The starting design, a 68-residue minibinder, sat against coronafacic acid dehydratase from Actinomycetes, holding on with a helix, an edge strand and its C-terminal tail.

Target sequence: MQDTAPHEKDASPRQGGAAPDTAPRADRVLGISAIKKLVRGRHPRLFIDRVTDYEPGVYLKSLLCVSSELSVMAGHLPERDLFPGVFLPGSHLMQAFAQSGVILYQLSADPLTDDEVTLVGSVKSRFKGVVVPGDQVLFDVRAQRFLGNVFLFSASVTVEERTVAAFRGAMTRAKLTTVGPQLW

Starting binder: ETKNIKFKDLPVIVYPDGGDIFIVDKKGTERIPKPDNFFDLLQAIFRFLLRQNPPFEYDIELDYKYIV

The predicted pose of the binder on its target:
């Protein structure tokens, strides 16, 4: 019940009305099929397995279940690499953070049109602990501000209540035709 | 146009002729084929860091926008 205090500052409509924050509601859980409608990422680059709770314009709790089957864990000869296949790289936490922010935005704002994309950038990250196969990584994502086409958001990231990372970043909603050449 | 990718205390990225990149920090340099997308670049950078040290406590600032 960590997230009850900030939702009173919502600028966005709440799904299901103004019910008290006493228990998770089934209509606030999103499985993989719903997630795939909200973000562009797909296997092997989709890292959100479930949304366990959310409130439009306020917060989202998402889950990454770290499996030894993740492609990045496919270490086979550790002679040159000290820790590949043992620790989940921070890249995956950062991408899961970005994907979680896009999901929260999509639940909070008008739907993207077919010619629109979301860009995440200006990410500040603190990595505080390791993540290993078998871990269930919880992202507690907070909407910070909606500024025109820019969405500011942050997350605290935990495994069994142990903080492993913290993030803040910005998302920009844009027409694909206005996005400049990508280096990648 | 090239965007700066900035990482505090982390690799400097060089985009050389021939489709390779260099990942450089204070402890070493690695040359790899240019990744096909930004996430694969990010993964390569973080895997380079894991070779050097476990990722216990560190800060990273990404000054680059990419489609998610």
């Amino acid at each position: 019940m960590q997230d009850t205090a900030p939702h009173e500052k919502d600028a966005s409509p709440r799904q299901g009305g103004a019910a008290p924050d006493t228990a998770p509601r089934a209509d606030r859980v999103l499985g993989i099929s719903a997630i795939k409608k909200l973000v562009r990422g797909r296997h092997p680059r989709l890292f959100i397995d479930r949304v366990t709770d959310y409130e439009p314009g306020v917060y989202l709790k998402s889950l990454l279940c770290v499996s030894s089957e993740l492609s990045v864990m496919a270490g086979h000869l550790p002679e040159r690499d000290l820790f590949p296949g043992v620790f989940l790289p921070g890249s995956h936490l950062m991408q899961a953070f970005a994907q979680s922010g896009v999901i929260l935005y999509q639940l909070s704002a008008d739907p993207l049109t077919d010619d629109e994309v979301t860009l995440v950038g200006s990410v500040k990250s603190r990595f505080k602990g390791v993540v290993v196969p078998g871990d269930q990584v919880l992202f507690d994502v907070r909407a910070q501000r909606f500024l025109g086409n820019v969405f500011l958001f942050s997350a605290s990231v935990t495994v069994e209540e142990r903080t492993v990372a913290a993030f803040r970043g910005a998302m920009t909603r844009a027409k694909l035709t206005t996005v400049g050449p990508q280096l990648w | 146009e090239t965007k700066n990718i900035k990482f505090k205390d982390l690799p400097v990225i060089v985009y050389p002729d021939g489709g390779d990149i260099f990942i450089v920090d204070k402890k070493g340099t690695e040359r790899i084929p240019k990744p096909d997308n930004f996430f694969d670049l990010l993964q390569a950078i973080f895997r380079f860091l894991l070779r050097q040290n476990p990722p216990f406590e560190y800060d990273i600032e990404l000054d680059y926008k990419y489609i998610v």

The binder's helix laid F39, L42 and F46 against the target helix that carries S91, M94 and Q95. Binder residues 58 to 62 paired, backbone to backbone, with the target strand between S122 and F127, and the tail continued along target V120 and T118. Nothing was measured: the structures and all effects on binding came from a model that predicts complexes and judges their interfaces. Each candidate made one change to the template, the best design up to that point.

Y66K, in the binder's tail, was predicted to bind worse than the starting design. The tyrosine had packed against target Q95 and V120 and hydrogen-bonded to Q95. Lysine kept the backbone bond to V120 and reached the backbone of target W184, but gave up the ring's contacts. A flexible, charged chain was probably a poor substitute on this partly nonpolar surface.

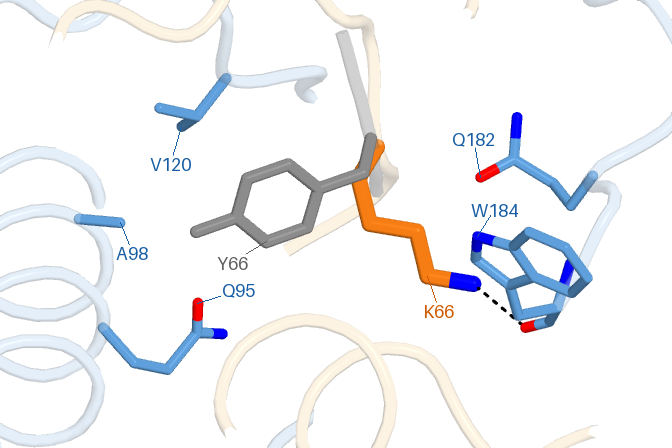
Y66K near target Q95, V120 and W184, with the old side chain in gray, the new one in orange and target residues in blue. Throughout, dashed lines are the polar contacts of just the one model drawn; the text counts only contacts that most of the models share.

With E1D, the binder was predicted to bind far worse. Neither acid at the N-terminus had a steady target contact, yet the pose shifted, and the salt bridge from binder D40 to target R45 disappeared. No local contact explained so large an effect.

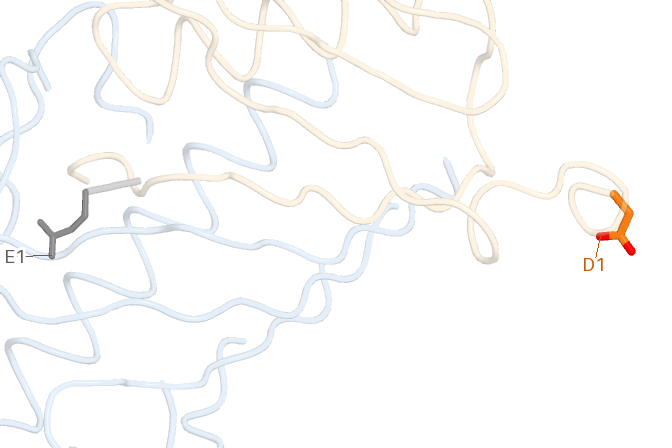
E1D, with the old binder laid onto the new pose and no target residue close enough to draw.

The K65H candidate was predicted to bind about as well as the template. Histidine lay along target L119, V120 and G121, as the lysine had, and added a hydrogen bond to S122, while binder K34 lost its bond to the backbone of target L183. The positive charge here seemed dispensable, but the change was not kept.

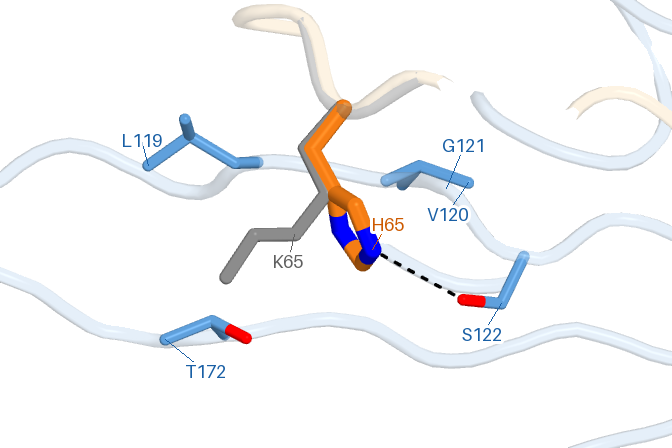
K65H beside target L119, V120, G121 and S122.

P54G also left predicted binding essentially unchanged. The proline, in the loop before the binder's edge strand, had no steady target contact, and glycine only grazed target F83. Binder P55 picked up F83 and binder Q43 bonded to target H92, with no net benefit, so the proline stayed.

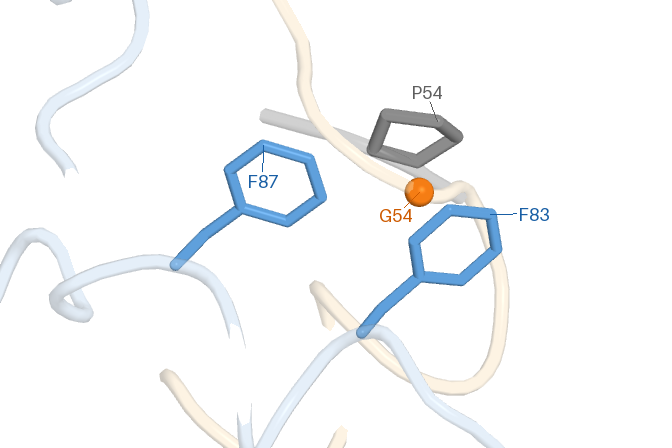
P54G near target F83 and F87.

For I67R, the prediction was far worse binding. Isoleucine had rested on target V117 and L119, whereas the arginine version could not be placed with confidence. Putting a charge on those two hydrocarbon side chains plausibly loosened the tail's hold.

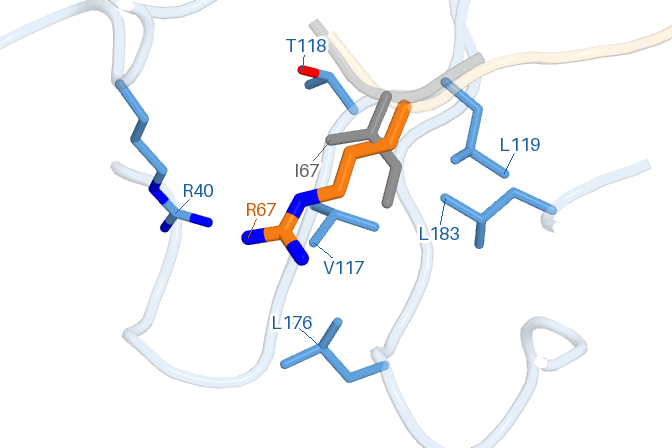
I67R with target V117, T118, L119 and their neighbors.

Y66I was predicted to bind worse. Like lysine, isoleucine preserved the backbone bond to target V120 but lost the packing on Q95 and V120 and the hydrogen bond to Q95. Being nonpolar was apparently not enough, and the tyrosine's reach and flat shape may have mattered.

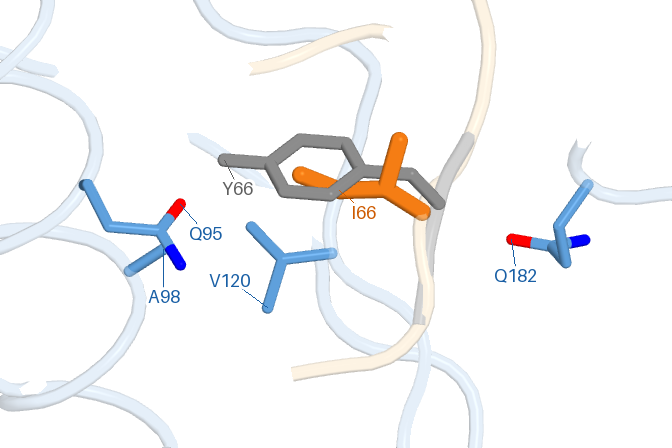
Y66I near target Q95, A98 and V120.

The candidate with L41N, in the binder's helix, was predicted to bind far worse. Leucine had packed against the target's terminal W184, and with asparagine the model found no reliable pose. A small amide is a poor partner for an indole ring and tends to weaken helices, so either effect could have contributed.

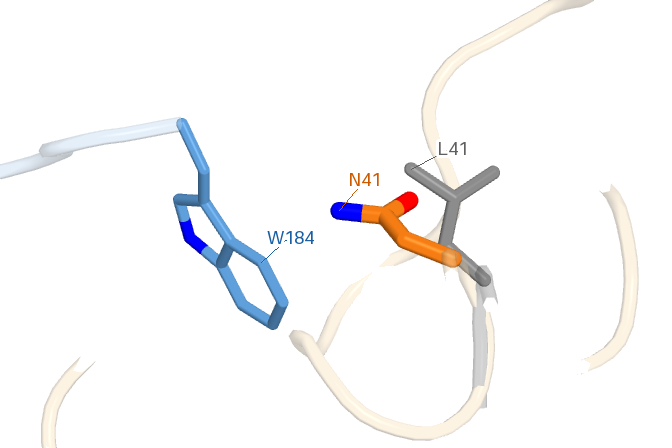
L41N beside target W184.

Y58V, on the binder's edge strand, was predicted to bind better and became the template. Tyrosine had packed on target F127 and paired with its backbone. Valine still touched F127 but paired with S125, two residues along the target strand, in a shifted pose. Binder F38 moved from target W184 to V120, L41 also left W184, N37 met target L183, and F7 met target R126. Valine's branched side chain suits strands, and its smaller size may have allowed the new alignment.

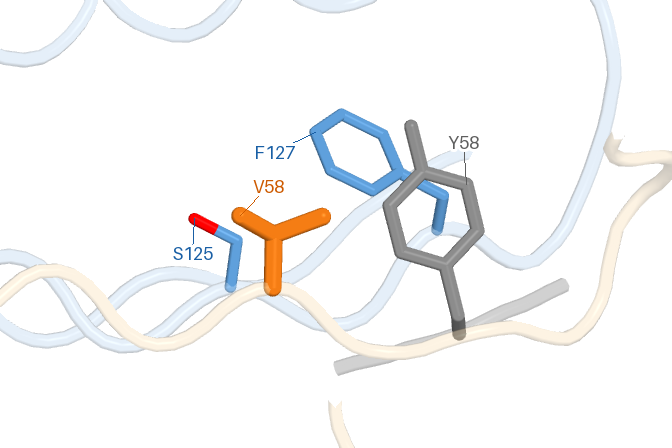
Y58V with target S125 and F127, the old binder laid onto the new pose.

Against this new template, F39M was predicted to bind far worse. Methionine touched the same target residues as the phenylalanine: R45, F47, S91, H92 and Q95. The pose moved nonetheless, and binder F7, N37 and F38 lost their recently gained contacts. A rigid aromatic ring probably filled this site in a way that a flexible chain could not.

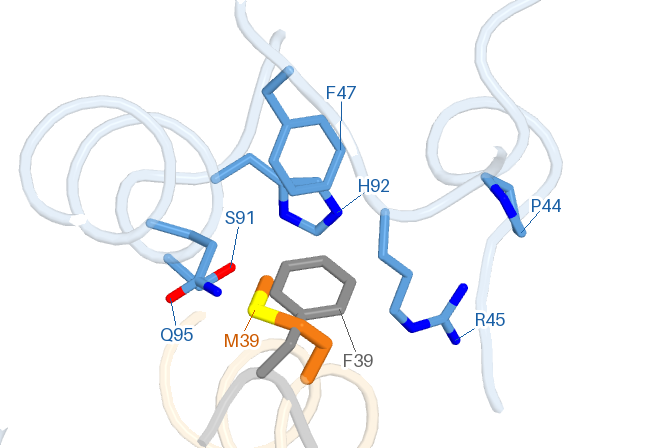
F39M among target R45, F47, S91, H92 and Q95.

Far worse binding was also predicted for D36L, in the loop leading into the binder's helix. Aspartate had only brushed target Q182 and L183, and leucine only brushed W184. The pose shifted, parting binder N37 from target L183 and binder L62 from target V120. The aspartate may have helped shape the loop, but its own faint contacts did not account for the loss.

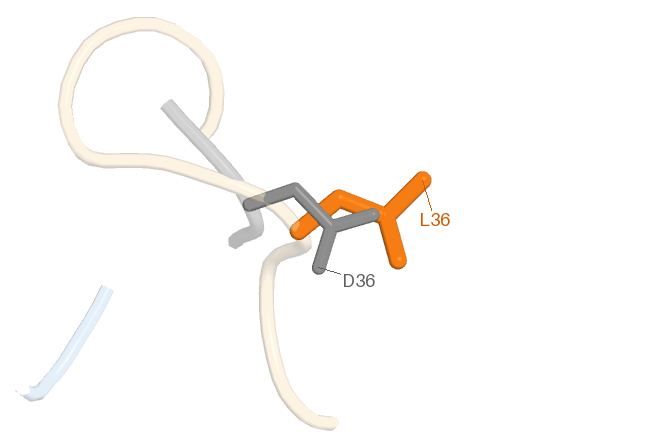
D36L, with the old binder laid onto the new pose and no target residue within drawing range.

R51Y was predicted to bind better, and it joined Y58V in the template. In the loop after the binder's helix, arginine had packed against target L82, while tyrosine made only glancing contact with E79. Removing a positive charge near target R80 might have helped, though the contacts themselves offered no explanation.

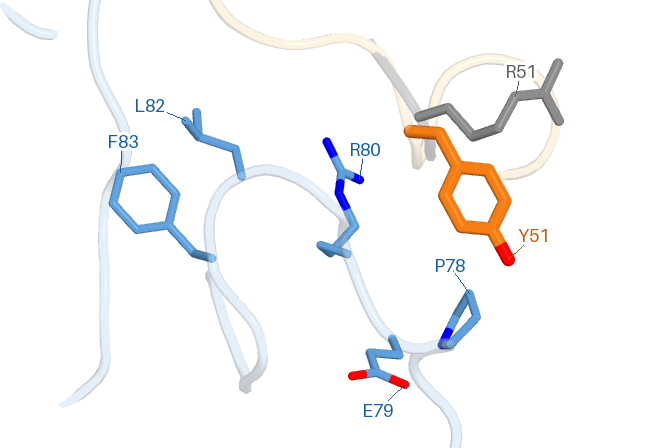
R51Y near target E79, R80 and L82.

The Y66W candidate was predicted to bind far worse than the updated template. By then the tyrosine's only steady contact was its backbone bond to target V120. Tryptophan kept that bond, packed against M94, A98, V120 and V123, and hydrogen-bonded to Q95. However, the pose shifted, with binder F38 leaving target V120 for W184 and binder L42 losing target Q95. The larger ring seemed to win its contacts at the helix's expense, suggesting that fit counted for more than added surface.

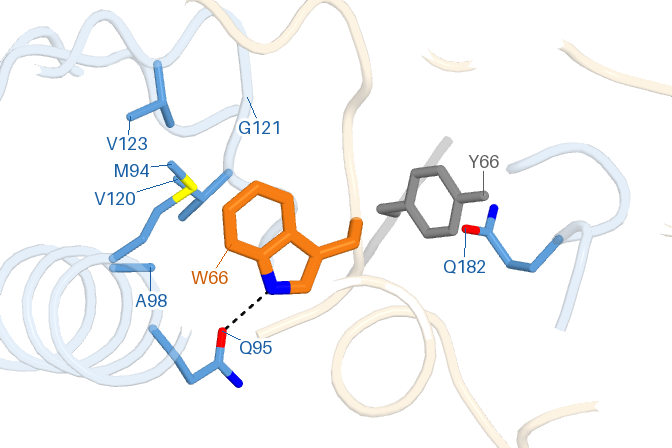
Y66W among target M94, Q95, A98, V120 and V123.

L62V, just past the binder's edge strand, was predicted to bind far worse. Leucine had packed on target V120 and paired with the backbone of G121. Valine instead touched M94 and paired with S122 and V123, as position 62 had in the starting design, and binder F38 and L41 returned to target W184. Leucine's longer reach probably helped hold the alignment that came with Y58V.

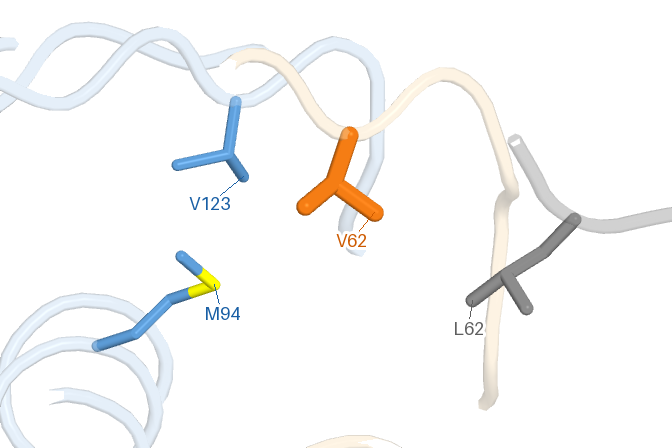
L62V with target M94 and V123, the old binder laid onto the new pose.

With K3M, predicted binding was far worse. Neither lysine nor methionine made steady contact with the target. Elsewhere, binder N37 lost target L183 and the backbone of binder I67 lost its bond to target Q182, although other contacts formed. How this distant change produced the drop was unclear.

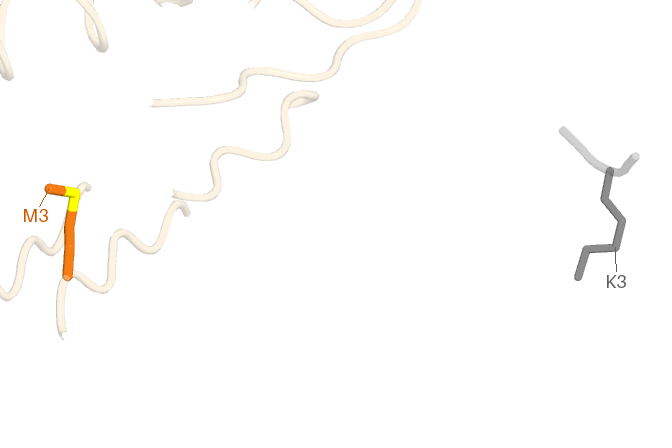
K3M, with the old binder laid onto the new pose and no target residue near enough to show.

F39L was predicted to bind far worse as well. Leucine retained target R45, F47 and Q95 but no longer reached S91 or H92. New contacts from binder F38 and Q43 did not make up the difference. Together with the methionine result, this suggested that the site preferred a broad aromatic face to a merely hydrophobic side chain.

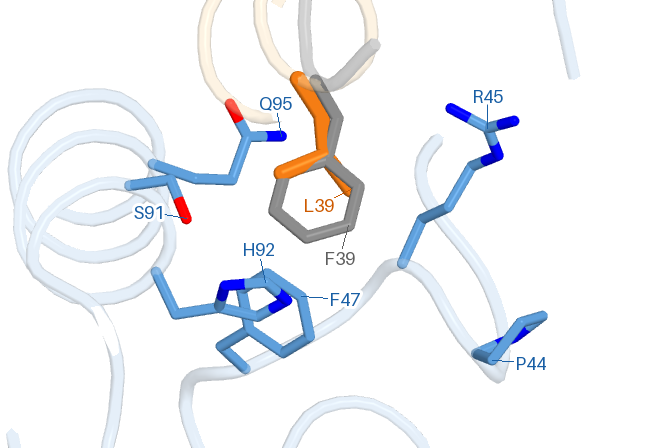
F39L among target R45, F47, S91, H92 and Q95.

The V58P candidate was predicted to bind far worse. Valine's hydrogen bonds to target S125 vanished, proline hardly met F127, and the pose shifted. Proline has no backbone NH to donate and fits poorly within a strand, so it most likely disrupted the pairing that both tyrosine and valine had supported.

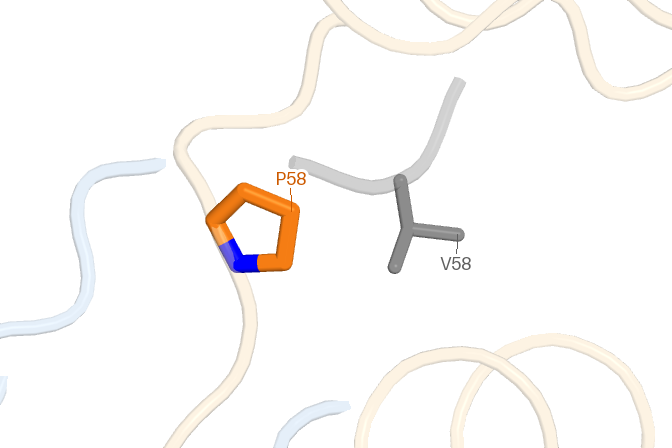
V58P, with the old binder laid onto the new pose and no target residue close enough to appear.

For D40W, in the binder's helix, the model predicted far worse binding. Aspartate had only light contact with target R45 in this template, and tryptophan found no steady partner. In the shifted pose, binder F39 also lost R45. The acid may have offered a useful charge match to that arginine, or the bulky ring may have unsettled the helix's placement.

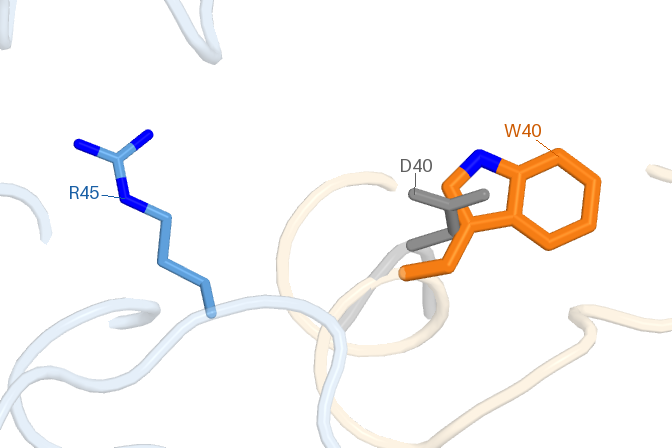
D40W beside target R45.

The best design overall carried Y58V and R51Y. It was predicted to bind far better than the starting design, and its interface was modelled with confidence.

Final binder: ETKNIKFKDLPVIVYPDGGDIFIVDKKGTERIPKPDNFFDLLQAIFRFLLYQNPPFEVDIELDYKYIV

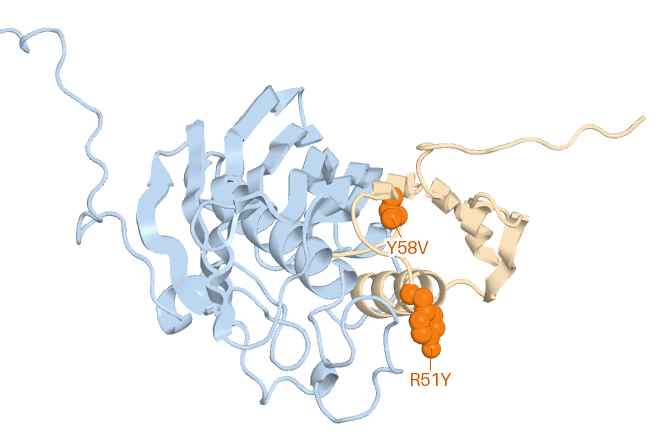
The final complex, with the target in pale blue, the binder in pale orange and the side chains that differ from the start as orange spheres.

Taken together, the predictions favored a binder that extended the target's strand and covered the neighboring helix with nonpolar side chains. In the preferred alignment, the backbones of binder F56, V58, I60 and L62 paired with target F127, S125, V123 and G121, respectively. This went with a compact, strand-forming valine at 58 and a leucine at 62 long enough to reach target V120. On the binder's helix, position 39 favored an aromatic ring among target R45, F47 and H92, while L42 and F46, which were never varied, covered target S91 and M94. In the tail, tyrosine at 66 outdid lysine, isoleucine and tryptophan, and the nonpolar I67 suited target V117 and L119. Tyrosine was preferred to arginine at 51, for uncertain reasons.

The predictions disfavored proline in the paired strand, a shorter side chain at 62, aliphatic replacements at 39, a charge at 67, a small polar residue at 41, and exchanging the aspartates at 36 and 40 for hydrophobic residues. Even positions 1 and 3, away from the interface, proved sensitive. Extra local contacts were no guarantee of better predicted binding, especially when they disturbed the way the helix, strand and tail sat together.